# Fitting a helical minibinder to an acyl carrier protein

The site on this acyl carrier protein, from a candidate division KSB1 bacterium, poses a mixed chemical problem. Nonpolar side chains that favor burial lie among hydroxyls and carboxylates that need water or a polar partner, and an 84-residue minibinder has to accommodate both. Every structure and effect described here is computed, and none has experimental confirmation.

Target sequence: MNKKESASMTNDIITEVKEVIGSSVKTGIAPENMPDDLRLAGDSLDSMAVTSLVLGLEEHFGFTFDDEDLSAEAFETVATLSQLVEKKLNGVHA

Starting binder sequence: PSKKEILKIIKKEFKDRLRKLADKLGVPPDEALKEVDEAFKALEKSDLDPEELSAEIFIAELKINYKVLKKAIKKAAKKAKKNN

Predicted complex (target, then binder):
Amino acid sequence: MNKKESASMTNDIITEVKEVIGSSVKTGIAPENMPDDLRLAGDSLDSMAVTSLVLGLEEHFGFTFDDEDLSAEAFETVATLSQLVEKKLNGVHA
Amino acid sequence: PSKKEILKIIKKEFKDRLRKLADKLGVPPDEALKEVDEAFKALEKSDLDPEELSAEIFIAELKINYKVLKKAIKKAAKKAKKNN
């Protein structure tokens, strides 16, 4: 008996992103309780808090954000931010 | 309060935080403060609805904060190479 975890690779990234949020900023929500659609820009976190999160993500995952990565769409929710992180980790460039 | 009054308040508060950030990191704030003035002038002229405006304010602040931090990282990297 085994559990298929190939689909969980994206969920592992979302889980790690939530952990970085929890360690980089104060949200009042434990990482395991953060919904995937948690709004980030302008609701839960101010711009300075999100800047700290950006640096935390770079250190945790080992990549750097480009200017084009810093968009309203990417930082709208935990899910959209996690999709950007996955893209950066896969090394896909436009 | 009007859009112009709200933007003026947000801009002032952001500039105050940005000066503190630049001072902590040992980088001059002048270029970044000029960018704040330019970004908020463009936002004031825009026809964005409140949600769009809020998002664009946020991204402008993030980009300017990040640029200041990039300058500090570059300064630290240059210092590390000199000591190598």
């Amino acid at each position: 008996m085994n559990k298929k975890e190939s689909a969980s690779m994206t969920n592992d990234i979302i889980t790690e992103v939530k952990e970085v949020i929890g360690s980089s900023v104060k949200t009042g929500i434990a990482p395991e309780n953060m919904p995937d659609d948690l709004r980030l820009a302008g609701d839960s976190l101010d711009s300075m808090a999100v800047t700290s999160l950006v640096l935390g993500l770079e250190e945790h995952f080992g990549f750097t954000f480009d200017d084009e990565d810093l968009s309203a769409e990417a930082f709208e929710t935990v899910a959209t931010l996690s999709q950007l992180v996955e893209k950066k980790l896969n090394g896909v460039h436009a | 309060p009007s859009k112009k009054e709200i933007l003026k308040i947000i801009k002032k508060e952001f500039k105050d935080r940005l000066r503190k950030l630049a001072d902590k990191l040992g980088v001059p704030p002048d270029e970044a403060l000029k960018e704040v003035d330019e970004a908020f002038k463009a936002l004031e002229k825009s026809d964005l609805d409140p949600e769009e405006l809020s998002a664009e304010i946020f991204i402008a602040e993030l980009k300017i904060n990040y640029k200041v931090l990039k300058k500090a990282i570059k300064k630290a990297a240059k210092k590390a190479k000199k000591n190598n």

The binder presents mainly its third helix, with helix 1 contributing Leu21 against target Met48. Each variant carries one binder substitution and is compared with the working design, the best one so far.

## p.Lys63Phe

The substitution p.Lys63Phe renders the binder less potent in predicted binding. On helix 3, lysine lies against target Leu70; phenylalanine keeps that contact and also meets target Asp67. A neutral ring is probably a poorer neighbor for that carboxylate than an amine.

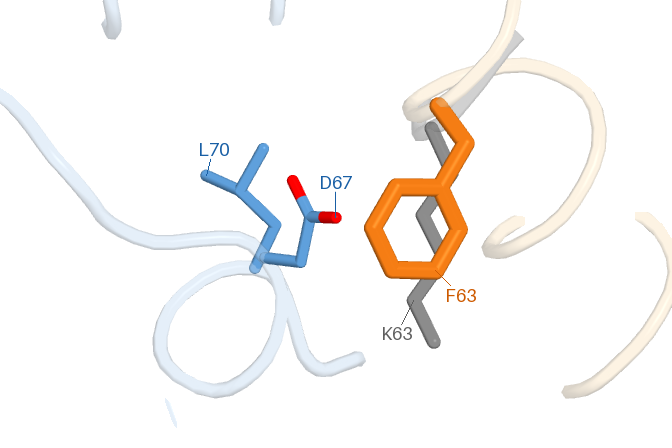
Position 63 in p.Lys63Phe, with the old side chain gray, the new one orange, and target Asp67 and Leu70 blue. The close-ups each come from a single predicted structure, whose polar contacts are dashed; the text follows the consensus of the predictions, so the two can differ.

## p.Tyr66Gln

Relative to the working design, p.Tyr66Gln weakens the modelled association. This helix 3 tyrosine touches target Val54, Glu58 and Leu70 and hydrogen-bonds to Glu58 and the Phe65 backbone. Glutamine retains only Val54, adding contact and a backbone hydrogen bond with target Thr51. Its amide seems poor compensation on a largely nonpolar patch.

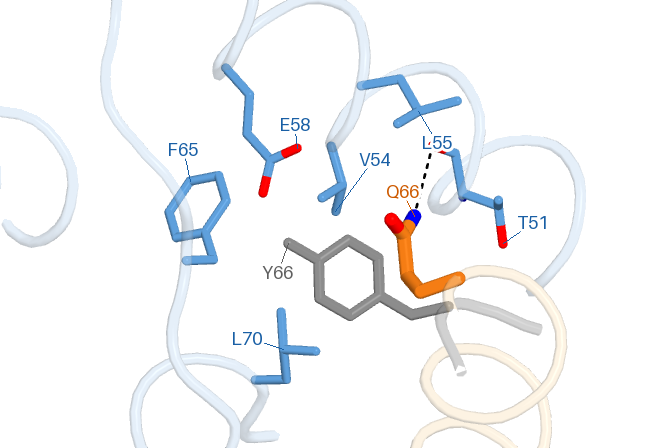
The p.Tyr66Gln site with target Thr51, Val54, Glu58 and Leu70.

## p.Asn65Asp

With p.Asn65Asp, predicted binding stays about where it was. Both side chains reach from helix 3 to target Met48 and Thr51. Aspartate and binder Arg17 each gain a hydrogen bond to target Ser47, and binder Ile73 meets target Leu55, without net benefit.

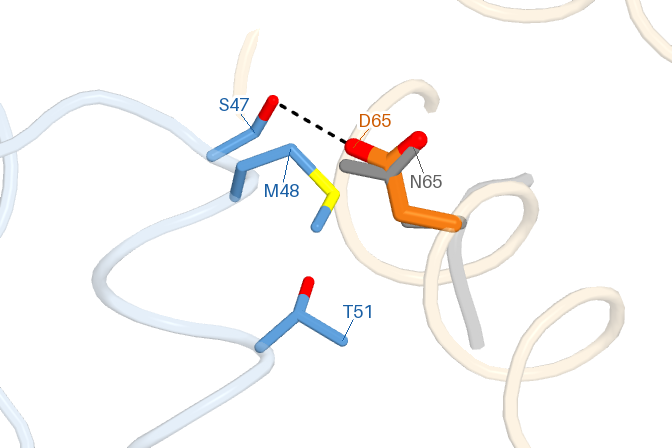
The p.Asn65Asp site with target Ser47, Met48 and Thr51.

## p.Tyr66Leu

The substitution p.Tyr66Leu makes the binder more potent in the prediction. Leucine gives up tyrosine's hydrogen bonds and settles against target Thr51, Val54 and Leu55, while binder Ile59 and Lys70 gain contact with target Leu70 and Leu55, respectively. Given the glutamine result, nonpolar fit appears to matter more here than hydrogen bonding. Leu66 enters the working design.

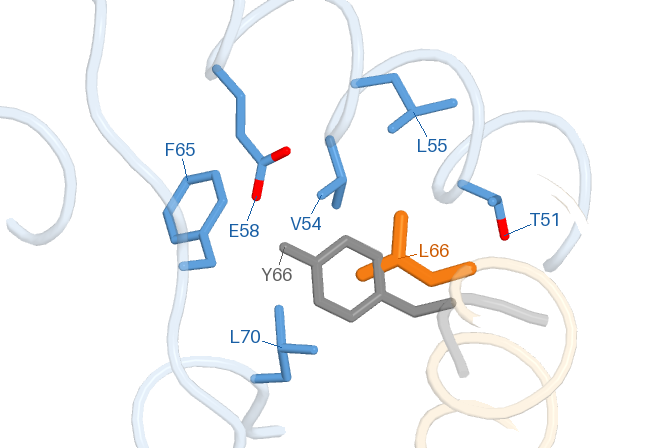
The p.Tyr66Leu site with target Thr51, Val54, Leu55 and Glu58.

## p.Asn65Thr

Against this new working design, p.Asn65Thr weakens the computed association. Threonine still touches target Met48 and Thr51, but binder Leu69 loses Met48. Branching close to the backbone may suit this helical position less than the shape asparagine and aspartate share.

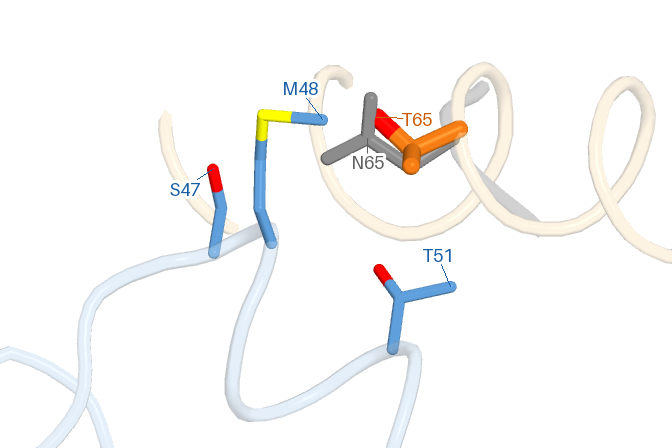
The p.Asn65Thr site with target Ser47, Met48 and Thr51.

## p.Lys63His

With p.Lys63His, predicted binding gets worse. Histidine keeps the contacts that lysine now makes with target Asp67 and Leu70; binder Leu66 gains Leu70, and binder Asn65 loses target Met48. Like phenylalanine, it replaces a flexible cation with a mostly neutral ring, probably a disadvantage beside aspartate.

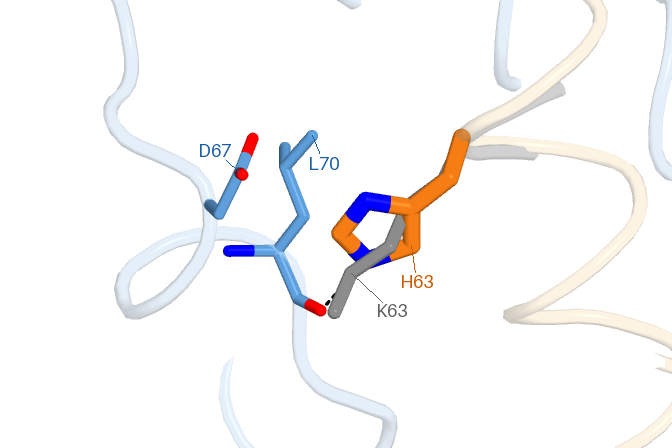
The p.Lys63His site with target Asp67 and Leu70.

## p.Lys70Arg

The substitution p.Lys70Arg leaves the binder's predicted potency essentially unchanged. Arginine preserves the salt bridge from helix 3 to target Glu58 but drops the contact with target Leu55. Either cation seems adequate.

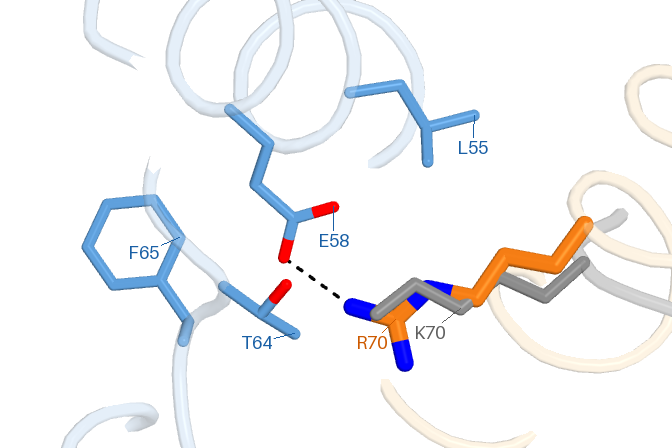
The p.Lys70Arg site with target Leu55 and Glu58.

## p.Phe58Ile

Relative to the working design, p.Phe58Ile strengthens the modelled association. Isoleucine, on helix 3, keeps the ring's contacts with target Ala41, Asp46, Ser47 and Val50, losing Gly42. The smaller side chain may let the helix reseat: binder Ile59 trades target Leu70 for Phe75, and binder Leu62 picks up Leu70. Binder Asn65 gains a hydrogen bond to target Thr51, although it and binder Leu69 lose target Met48. Ile58 is carried forward.

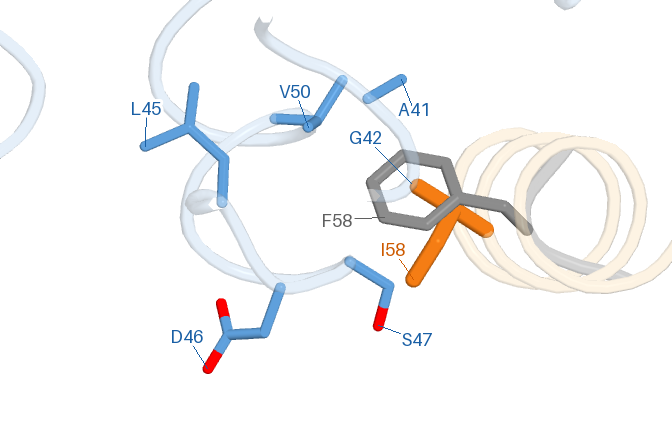
The p.Phe58Ile site with target Ala41, Gly42, Asp46, Ser47 and Val50.

## p.Leu62Tyr

With p.Leu62Tyr, predicted binding gets far worse. Leucine sits centrally on the helix 3 face, against target Val50, Thr51, Val54 and Leu70. The tyrosine variant cannot be placed reliably, so its contacts are unknown; plausibly the rigid phenol is too bulky for this space.

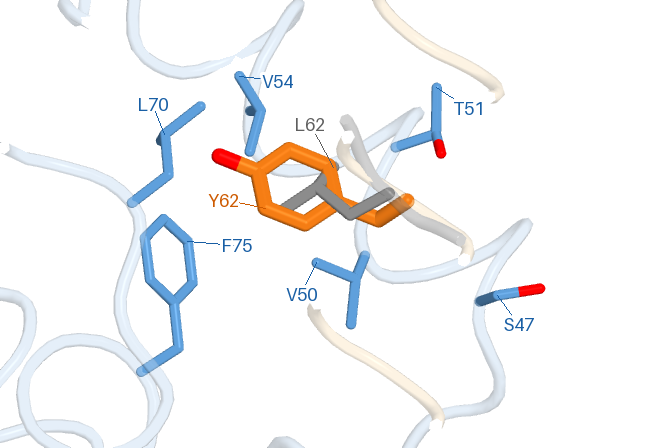
The p.Leu62Tyr site with target Val50, Thr51, Val54 and Leu70.

## p.Glu61Lys

The substitution p.Glu61Lys renders the binder much less potent in the prediction. Lysine still reaches from helix 3 to target Ser47 but loses glutamate's hydrogen bond to it. The serine hydroxyl probably needs an acceptor here, although the charge reversal may also contribute.

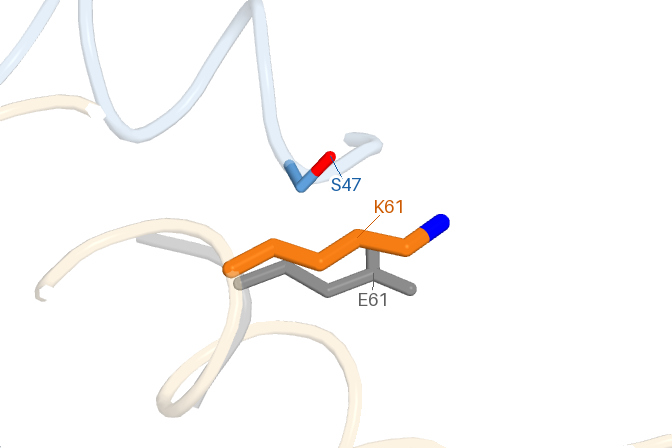
The p.Glu61Lys site with target Ser47.

## p.Leu62Met

Compared with the working design, p.Leu62Met strengthens the predicted association. Methionine touches the same target residues as leucine: Val50, Thr51, Val54 and Leu70. Binder Lys63 now forms a salt bridge with target Asp67 and a hydrogen bond to the Leu70 backbone, and binder Asn65 regains target Met48. A flexible, unbranched chain may adapt to this space as tyrosine cannot, letting its neighbors settle. Met62 is retained.

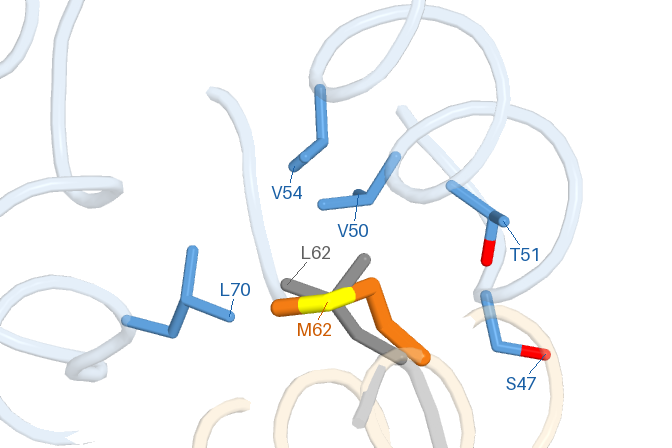
The p.Leu62Met site with target Val50, Thr51, Val54 and Leu70.

## p.Lys78Ala

With p.Lys78Ala, computed binding stays much the same. Neither residue makes a persistent target contact from this far along helix 3, so the interface has little to lose.

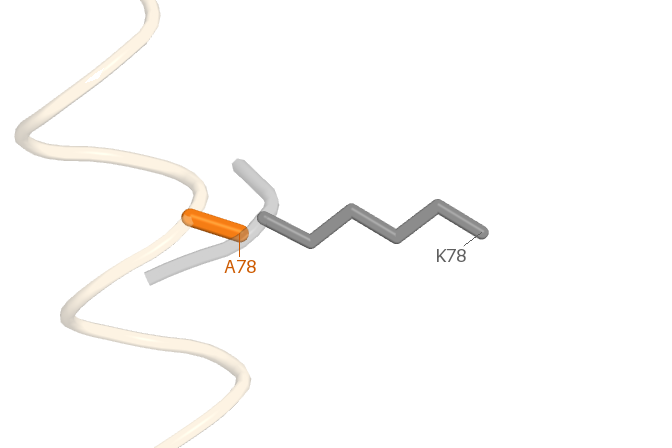
The p.Lys78Ala site, with no target residue close enough to draw.

## p.Arg17Tyr

The substitution p.Arg17Tyr makes the binder neither more nor less potent in the prediction. On helix 1, arginine only grazes target Ser47. Tyrosine rests against target Met48, but binder Asn65 loses that contact, so the changes may cancel.

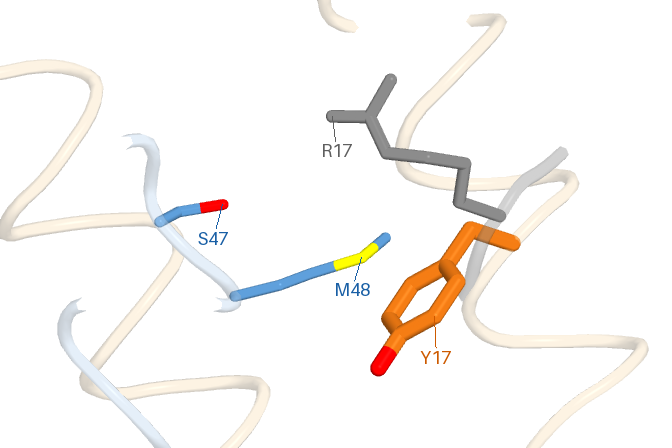
The p.Arg17Tyr site with target Ser47 and Met48.

## p.Ser54Arg

Relative to the working design, p.Ser54Arg does not appreciably alter the modelled association. Serine, early in helix 3, hydrogen-bonds to the backbone of target Gly42, whereas arginine simply lies against that residue. The bond appears replaceable.

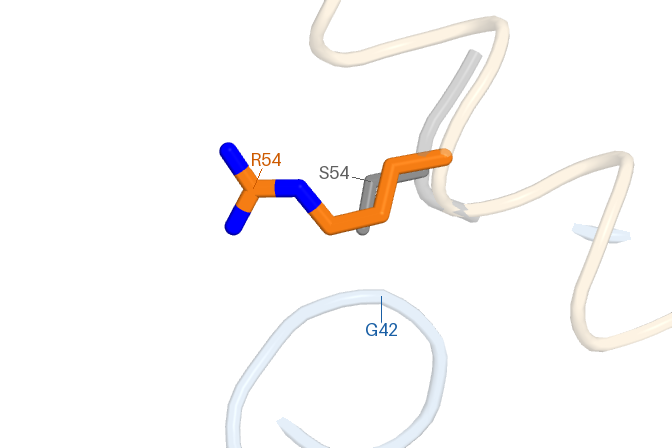
The p.Ser54Arg site with target Gly42.

## p.Leu69Tyr

With p.Leu69Tyr, predicted binding holds roughly steady. This helix 3 leucine now just brushes target Thr51 and Leu55. Tyrosine engages both, along with target Met48, but binder Asn65 again loses Met48, perhaps offsetting the gain.

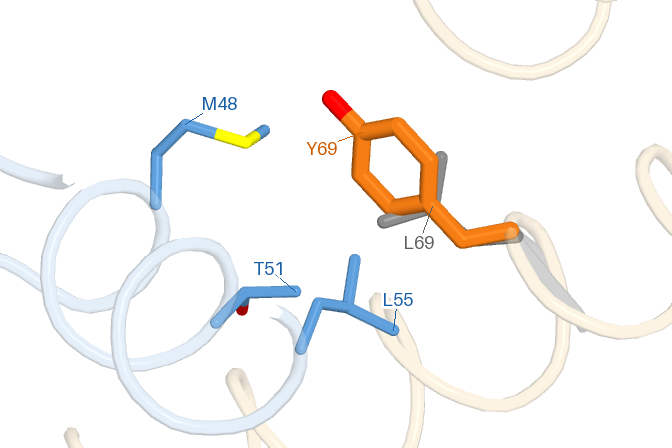
The p.Leu69Tyr site with target Met48, Thr51 and Leu55.

## p.Ala55Leu

The substitution p.Ala55Leu lowers the binder's predicted potency. Alanine, on helix 3, lightly touches target loop residues Ala41, Gly42 and Ala72. Leucine presses against both alanines, and binder Ile58 loses target Ala41 and Asp46. The added bulk seems to displace useful packing, which a new hydrogen bond from binder Asn65 to target Ser47 does not make up for.

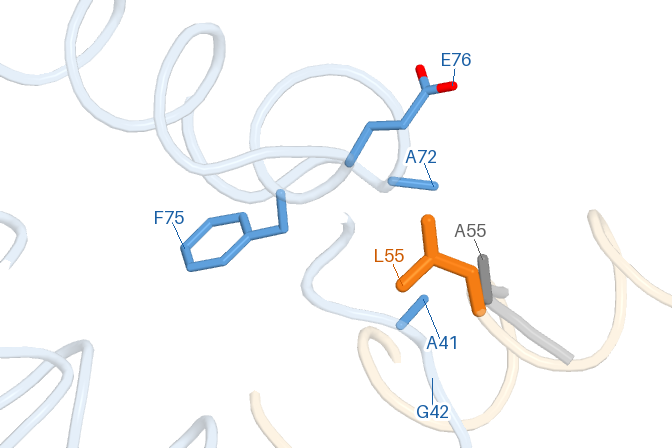
The p.Ala55Leu site with target Ala41, Gly42 and Ala72.

## p.Glu51Gln

Against the working design, p.Glu51Gln leaves the computed association about the same. Glutamate's salt bridge from helix 3 to target Arg39 becomes a glancing contact. Such a peripheral ion pair may be worth little in competition with water.

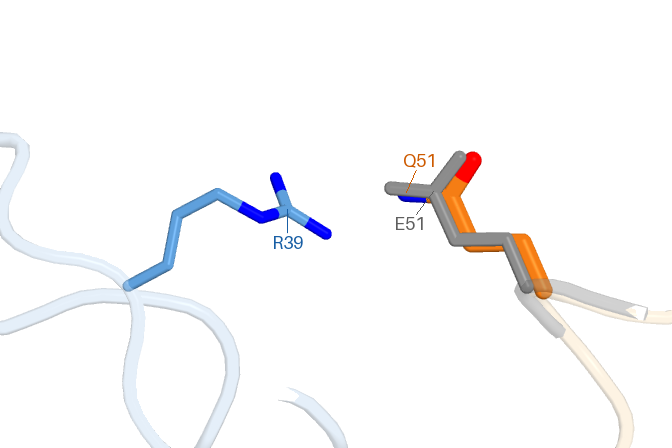
The p.Glu51Gln site with target Arg39.

## p.Ile59Leu

With p.Ile59Leu, predicted binding gets worse. Both isomers reach from helix 3 to target Ser71, Ala72 and Phe75, but binder Lys63 loses its salt bridge to target Asp67. Moving the branch point may shift how the helix sits against this loop.

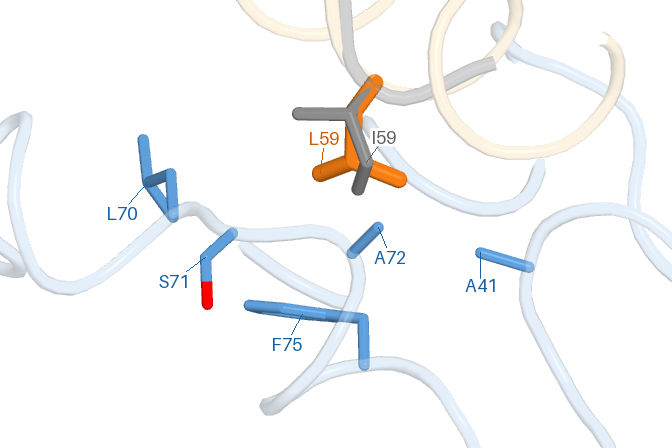
The p.Ile59Leu site with target Ser71, Ala72 and Phe75.

## The final design

The best design combines p.Tyr66Leu, p.Phe58Ile and p.Leu62Met. It is predicted to bind far better than the starting design, with a confidently modelled interface.

Final binder sequence: PSKKEILKIIKKEFKDRLRKLADKLGVPPDEALKEVDEAFKALEKSDLDPEELSAEIIIAEMKINLKVLKKAIKKAAKKAKKNN

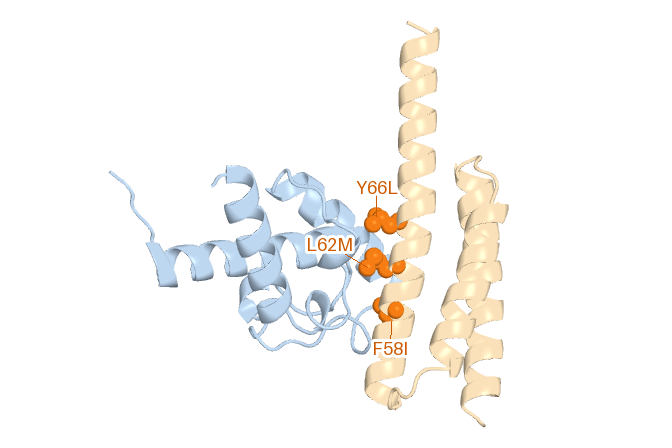
The final complex, with the target pale blue, the binder pale orange, and side chains that differ from the start as orange spheres.

## What this target wants from a binder

The predictions favor an aliphatic stripe along binder helix 3. Ile58 covers target Val50 and the adjoining loop, Ile59 meets target Ala72 and Phe75, flexible Met62 spans target Val50, Val54 and Leu70, and Leu66 lies on target Val54 and Leu55. Fit seems to count for more than size: aromatics at 58, 62 and 66 all fare worse than the chosen residues, and even the isomer swap at 59 is unfavorable.

Around that stripe, the models favor binder Glu61 as an acceptor for target Ser47, Lys63 beside target Asp67, asparagine or aspartate at 65, and a small residue at 55. Either lysine or arginine at 70 serves target Glu58. Binder positions 17, 51, 54, 69 and 78 tolerate the substitutions tried, without gain.

The predictions argue most strongly against tyrosine at binder position 62 and lysine at 61, and also against rings at 63, threonine at 65, glutamine at 66 and leucine at 55.